Binder substitutions against endoribonuclease YbeY

The target is endoribonuclease YbeY from Bacillota: MQLLISNEQNEVEMTDETKELLRRALEEVLREEGFSPEFIEAAEVSMVLVDDTRMAELNKMYRGIDGTTDVLSFPMLEGEEDPEADELFSEFLLGDIVVSVPRAREQAREGGHSLEKEMAFLAVHSMLHLLGYDHERSGEEEALMREKEESVMARLEAGGRG

The starting binder is: METPLEKAIKKMERLRDVARQEKDLEKVRRLFEEIMEIIAENIDSGTEEEKKKYIIIAKHSDRRYQRFLFHRRLRLRI

Here is the predicted structure of the unmutated complex.
């Protein structure tokens, strides 16, 4: 997978270790969802890190909602829409993820874990949304998303060596 | 020897590589416009298979260009 990260806030530097963690998190979602290794290799996602002021602007612009949020997702799902695309290009644009770093930091503190772990969780959650999961439909769908999120996060923690 | 379709694909690959690394709007925009010009000049005279491929290339190139504009807009906060 190609993960393009744009850091548009100044509270946190993006280390190579953090970028690799986020990329592995997104790949693990795809793997658990049954995507082939070839598709996972060709997948491309962009992630943008913002502050709360910028997130509130985006939330208003794209959702019509006042105030900040922790994450916004913008799906593209390119490879599934056009089956002939495999013949034409070597990558598939899956969508964009926007994360508020101040919100993630606050949530990490409340949850008693690192900022990097919280960002990985928001990335996993957002990737499931890019794939079409919608927890608002029913409590059963919400529980399913939580199970998938927990499964991916558990693998990331266990797979830290390899 | 190179067909217009092959040329459009090669420029789409170049747009990918440049847009991933480049901050210069004019360079990215020009590559995108060149792709769209090739398509506009050749789509009506193409076979039905070629027309479908041109549409797919146009969608992919536009998505990449819109992502680049989105990221640039976020970067140009003054």
């Amino acid at each position: 997978m190609q993960l393009l990260i744009s850091n548009e806030q100044n509270e946190v530097e993006m280390t190579d270790e953090t970028k690799e963690l986020l990329r592995r998190a997104l790949e693990e979602v795809l793997r658990e969802e049954g995507f082939s290794p070839e598709f996972i290799e060709a997948a491309e996602v962009s992630m943008v890190l913002v502050d709360d002021t910028r997130m509130a602007e985006l939330n208003k612009m794209y959702r019509g909602i006042d105030g900040t949020t922790d994450v916004l997702s913008f799906p593209m799902l390119e490879g599934e829409e056009d089956p002939e695309a495999d013949e034409l290009f070597s990558e598939f644009l899956l969508g964009d993820i926007v994360v508020s770093v101040p919100r993630a930091r606050e949530q990490a503190r409340e949850g008693g874990h690192s900022l990097e772990k919280e960002m990985a969780f928001l990335a996993v959650h957002s990737m499931l949304h890019l794939l079409g999961y919608d927890h608002e439909r029913s409590g059963e769908e919400e529980a399913l998303m939580r199970e998938k999120e927990e499964s991916v996060m558990a693998r990331l923690e266990a797979g830290g060596r390899g | 020897m190179e067909t217009p379709l092959e040329k459009a694909i090669k420029k789409m690959e170049r747009l990918r590589d440049v847009a991933r690394q480049e901050k210069d709007l004019e360079k990215v925009r020009r590559l995108f416009e060149e792709i769209m010009e090739i398509i506009a000049e050749n789509i009506d005279s193409g076979t039905e298979e070629e027309k479908k491929k041109y549409i797919i290339i146009a969608k992919h190139s536009d998505r990449r260009y819109q992502r680049f504009l989105f990221h640039r807009r976020l970067r140009l906060r003054i």

All structures and changes in binding described here are computed predictions, not measurements.

1. The first candidate carries H60W in the binder's third helix. The starting design cannot be placed reliably on the target, so His60 has no assignable partners. The substitution is predicted to improve binding greatly. The binder now adopts a defined position, with Trp60 against target Ala85, Phe89 and Glu91, where the broad indole ring probably acts as a hydrophobic anchor. This candidate becomes the working design.

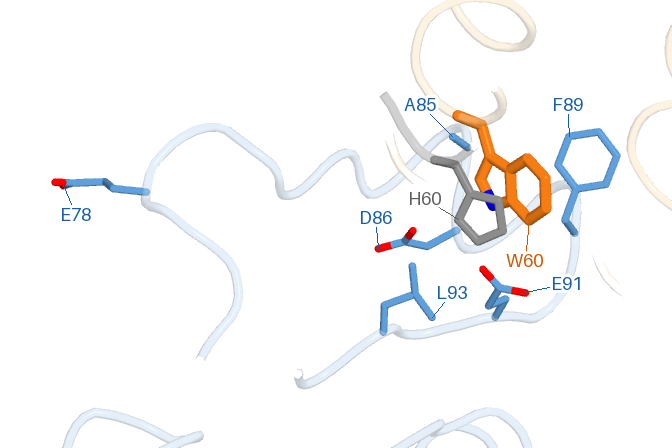
H60W near target Ala85, Phe89 and Glu91, with the old side chain in gray, the new one in orange and target residues in blue. Dashes in these pictures mark polar contacts in a single prediction; the text goes by what most predictions agree on, which may be fewer bonds.

2. R20T, in the first helix, replaces an arginine that lies against target Gln2, Leu4 and Glu44 and forms salt bridges with Glu44 and Glu91. Predicted affinity is far lower than for the working design, and no dependable binding mode remains. Threonine is uncharged and probably too short to reach these partners. Arg20 stays.

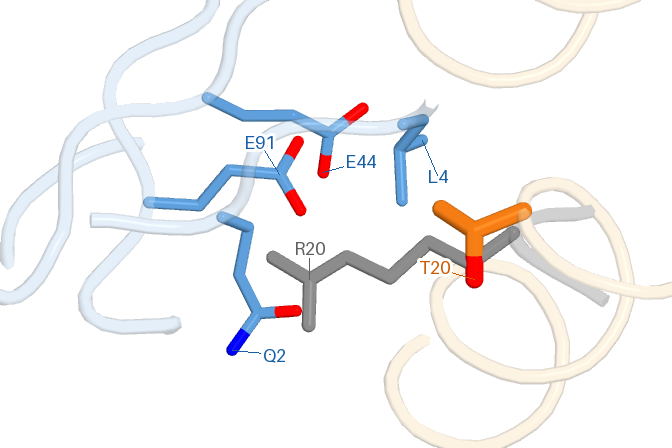
R20T overlaid on the working design's pose, with target Gln2, Leu4, Glu44 and Glu91.

3. One helical turn earlier, R16N changes an arginine that rests on target Glu91. The substitution is computed to be strongly unfavorable, leaving the binder's position uncertain. A long, positive side chain plausibly suits this acidic neighbor better than a short, neutral amide does. Arg16 is retained.

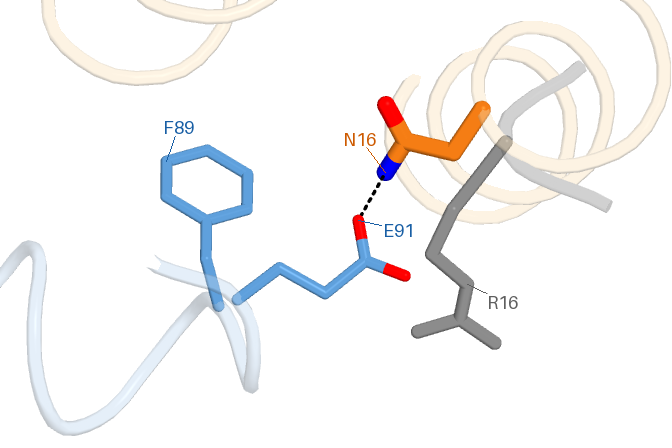
R16N beside target Phe89 and Glu91.

4. R67S alters a third-helix arginine that hydrogen bonds to the backbone of target Phe74, touches Met76 and forms a salt bridge with Asp96. This candidate is predicted to weaken binding sharply and is set aside. It gives no trustworthy complex to inspect. The cause need not be the lost contacts: serine is a poor helix former, and its hydroxyl may sit badly beside the target's methionine.

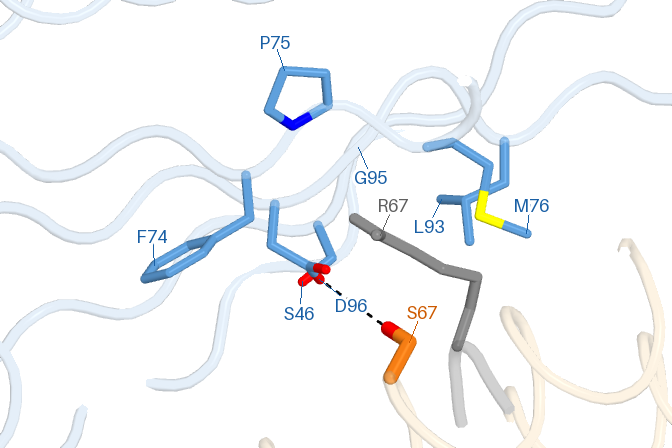
R67S among target Phe74, Met76 and Asp96.

5. E13L replaces a first-helix glutamate that has no consistent contact with the target. The change is expected to reduce affinity greatly, and the binder no longer settles into a clear orientation. The contacts do not explain this result. Glu13 stays.

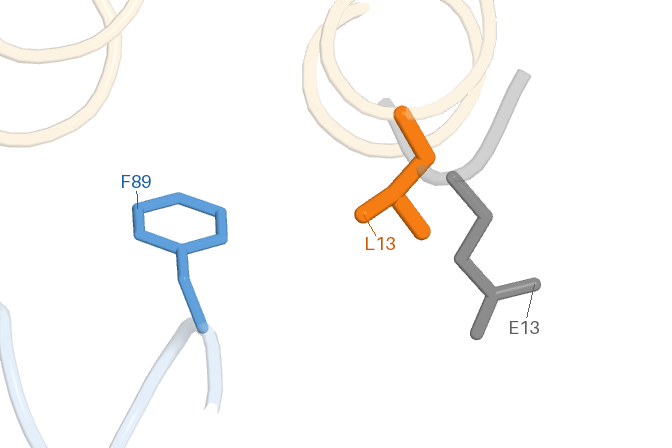
E13L shown with target Phe89.

6. E13F puts an aromatic ring in place of the same glutamate, which lacks a steady target partner. Predicted affinity is again far lower, with the placement unresolved, and the candidate is dropped. Since leucine and phenylalanine fare alike, Glu13 may help indirectly, perhaps by keeping this surface polar or balancing nearby positive charges on the binder.

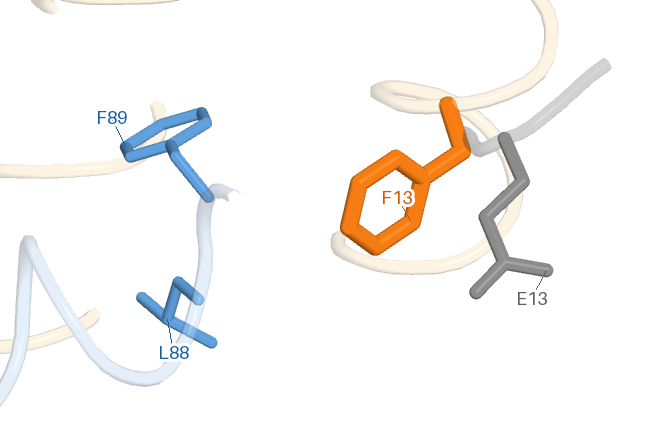
E13F near target Leu88 and Phe89.

7. This candidate combines R63W, R75N and L76D. In the third helix, Arg63 touches target Met76 and Glu80, hydrogen bonds to the Glu80 backbone and pairs with Asp86. Binder Arg75 lies against target Ser6, Glu8 and Val48, forming a salt bridge with Glu8. In the following loop, the backbone of binder Leu76 hydrogen bonds to target Arg54. Together the substitutions are predicted to impair binding severely, and none is kept. The modelled complex is unreliable. Removing arginines from acidic partners is a plausible cause, but no single change can be blamed.

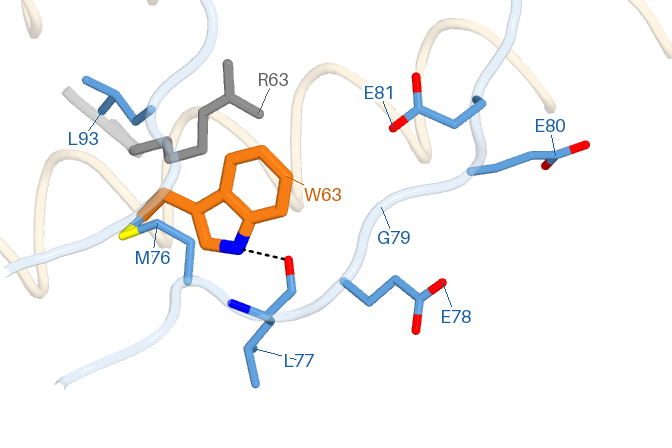
R63W with target Met76, Glu78, Glu80 and Leu93.

8. E13V, R20N and R77D come together. Binder Glu13 has no regular partner, Arg20 meets target Gln2, Leu4, Glu44 and Glu91, and Arg77, in the binder's tail, forms a salt bridge with target Glu57. The combination is computed to be highly unfavorable and is discarded. No clear binding mode emerges. Asp77 may be repelled by the acidic surface, although positions 13 and 20 are already sensitive to other substitutions and could account for the loss.

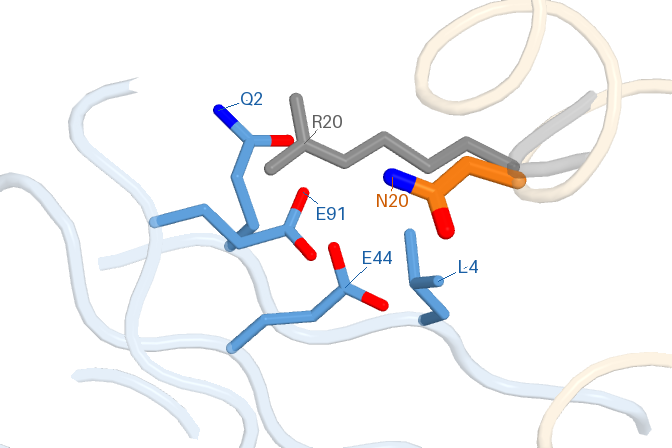
R20N superimposed on the working design's pose, beside target Gln2, Leu4, Glu44 and Glu91.

9. W60Y exchanges one aromatic residue for another where tryptophan rests on target Ala85, Phe89 and Glu91. It is predicted to weaken binding greatly, and the binder loses its defined position. Tyrosine's single ring, like that of the original histidine, probably covers too little of this patch. Trp60 remains.

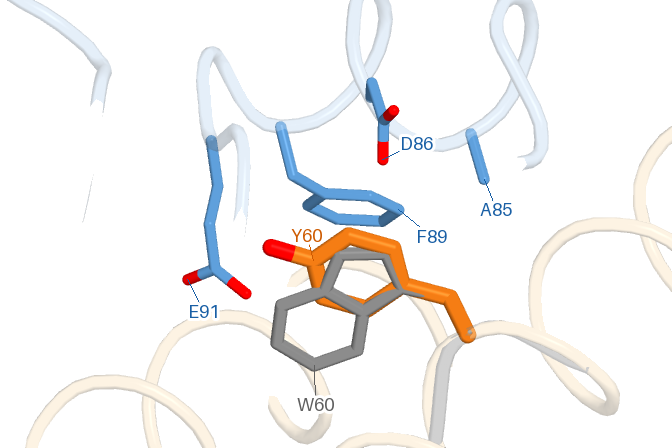
W60Y laid onto the working design's pose, with target Ala85, Asp86, Phe89 and Glu91.

10. W60R introduces a positive charge at the same contact with target Ala85, Phe89 and Glu91. Predicted affinity is much lower, and the binder cannot be positioned with confidence. Any attraction to nearby acids apparently cannot replace the indole's large, flat surface. The working design keeps Trp60.

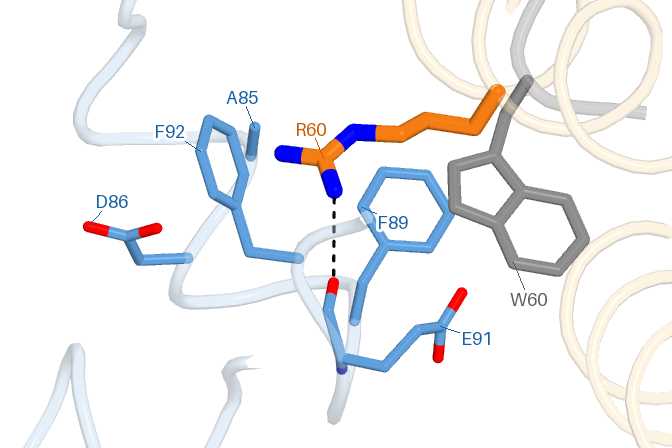
W60R among target Ala85, Asp86, Phe89 and Glu91.

11. K52S shortens a third-helix lysine that makes no sustained contact with the target. Predicted affinity is essentially unchanged. Ser52 only grazes target Glu84, suggesting a peripheral position where neither side chain contributes much. The substitution is not carried forward.

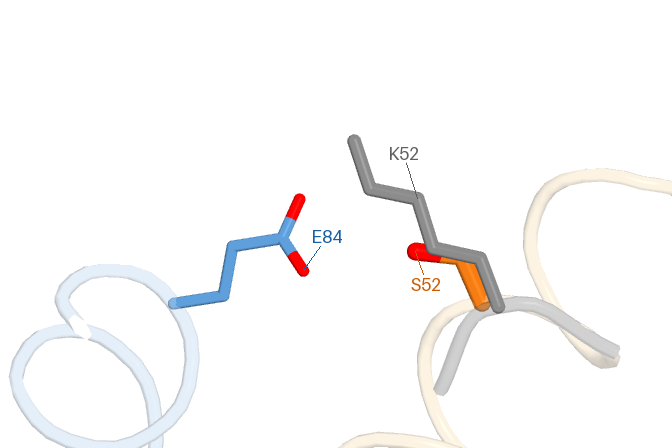
K52S next to target Glu84.

12. I56R, F70D and R75K all fall in the third helix. Ile56 sits against target Glu84 and Ala85, and binder Phe70 against target Tyr62, Phe74 and Asp96. Binder Arg75 touches target Ser6 and Val48 and pairs with Glu8. The set is expected to reduce affinity drastically and is rejected. It yields no credible arrangement of the two proteins. Putting charges at hydrophobic contacts is probably costly, especially with Asp70 near target Asp96, but the individual effects cannot be separated.

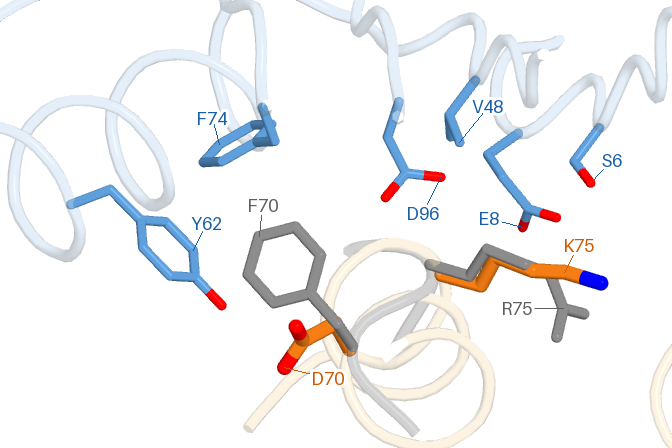
R75K and F70D with target Ser6, Glu8, Val48, Tyr62, Phe74 and Asp96.

13. R67A removes the arginine that engages target Met76, Asp96 and the Phe74 backbone. The substitution is predicted to strengthen binding and joins the working design. Ala67 retains only the contact with target Met76, and binder Arg20 loses its salt bridge to target Glu91, so the contacts alone do not explain the gain. The arginine's polar bonds appear dispensable. Alanine is nonpolar and favors a helix, which may be why it helps where the similarly small serine does harm.

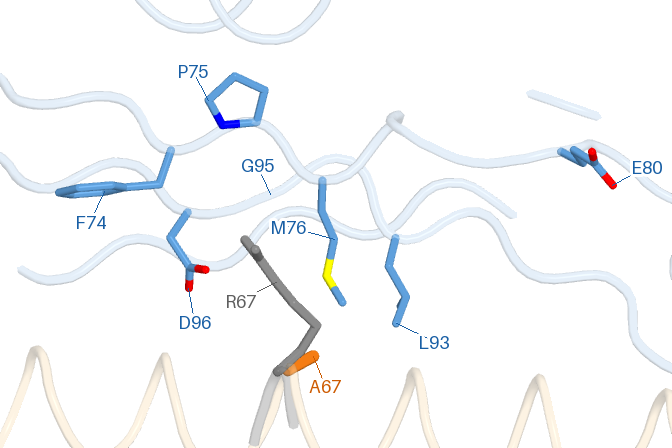
R67A near target Phe74, Met76 and Asp96.

14. M12Y replaces a first-helix methionine that leans on target Phe89. The change is computed to be favorable. Tyr12 keeps that contact and also reaches target Glu91, forming a hydrogen bond with it. Elsewhere, binder Arg16 gains a salt bridge to target Glu91 and binder Arg77 gains one to target Asp51, while binder Ala67 loses contact with target Met76. Tyrosine probably fits because it offers a ring to the phenylalanine and a hydroxyl to the carboxylate. M12Y is carried forward.

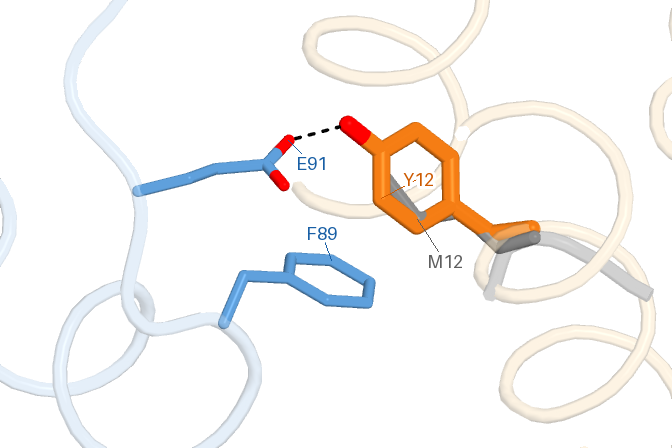
M12Y alongside target Phe89 and Glu91.

15. This candidate carries E22F, I57T and L76G. Glu22, in a binder loop, has no stable target contact, Ile57 in the third helix touches target Phe89, and the backbone of binder Leu76 hydrogen bonds to target Arg54. The combination is expected to enhance affinity, and all three enter the working design. Phe22 now rests on target Leu4, Thr57 still meets target Phe89, and Gly76 merely brushes target Arg54. Binder His71 gains contact with target Val48 but loses its hydrogen bond to Asp96. Binder Arg77 switches its salt bridge from target Asp51 to Glu8, and binder Arg20 leaves target Gln2. The new hydrophobic contact at position 22 may contribute, though no candidate isolates it.

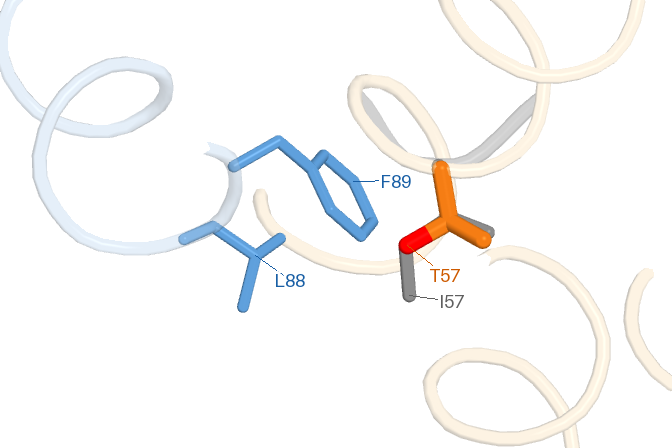
I57T beside target Leu88 and Phe89.

16. R64F changes a third-helix arginine that forms salt bridges with target Glu44 and Glu91 and lies along Leu93. It is predicted to impair binding greatly, with no well-defined complex remaining. Phenylalanine might suit the leucine, but it probably leaves the glutamates without an important countercharge. Arg64 stays.

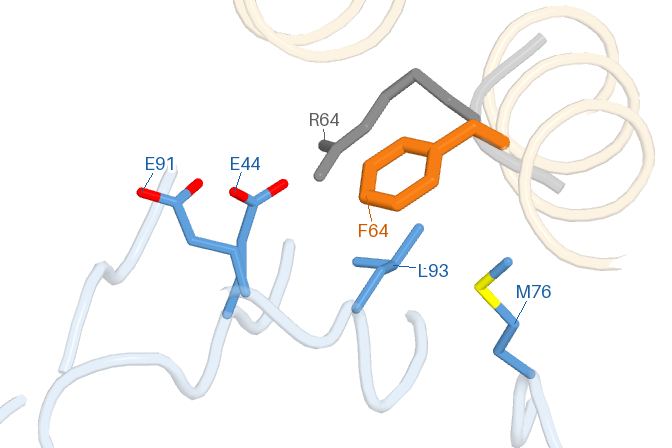
R64F with target Glu44, Met76, Glu91 and Leu93.

The best design overall is candidate 15, which carries M12Y, E22F, I57T, H60W, R67A and L76G. Its predicted affinity is far higher than that of the starting binder, and its interface is modelled with confidence.

Its sequence is: METPLEKAIKKYERLRDVARQFKDLEKVRRLFEEIMEIIAENIDSGTEEEKKKYIITAKWSDRRYQAFLFHRRLRGRI

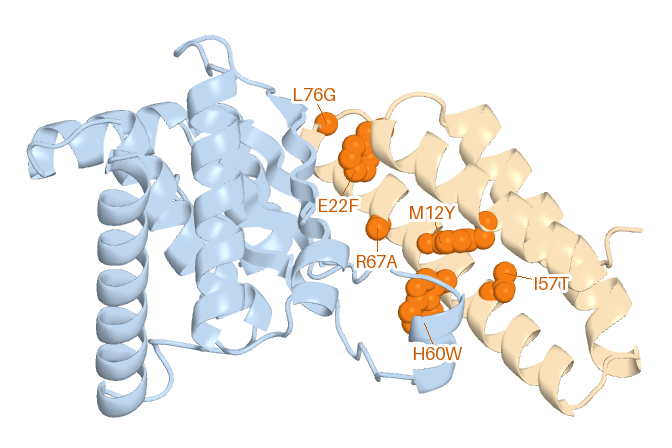
The whole final complex, with the target in pale blue, the binder in pale orange and side chains that differ from the start as orange spheres.

Against YbeY, the predictions favor hydrophobic coverage of target Ala85, Leu88 and Phe89. Binder Trp60 is central, with histidine, tyrosine and arginine all faring far worse, and Ile9, Ile56 and Thr57 share the patch. Tyrosine at binder position 12 links this surface to target Glu91. Target Glu44 and Glu91 are best met by long, positive side chains, here binder Arg16, Arg20 and Arg64.

Farther along, binder Phe70 and Leu74 cover the surface around target Phe74, binder His71 hydrogen bonds to target Ser6 and Ser46, and binder Arg75 and Arg77 pair with target Glu8. These roles, like that of binder Phe22 on target Leu4, come from the modelled structure and are not tested singly.

The predictions also favor alanine over arginine or serine at binder position 67. They argue against hydrophobic replacements for binder Glu13, against neutral side chains at positions 16, 20 and 64, and, less certainly, against charges at positions 56 and 70.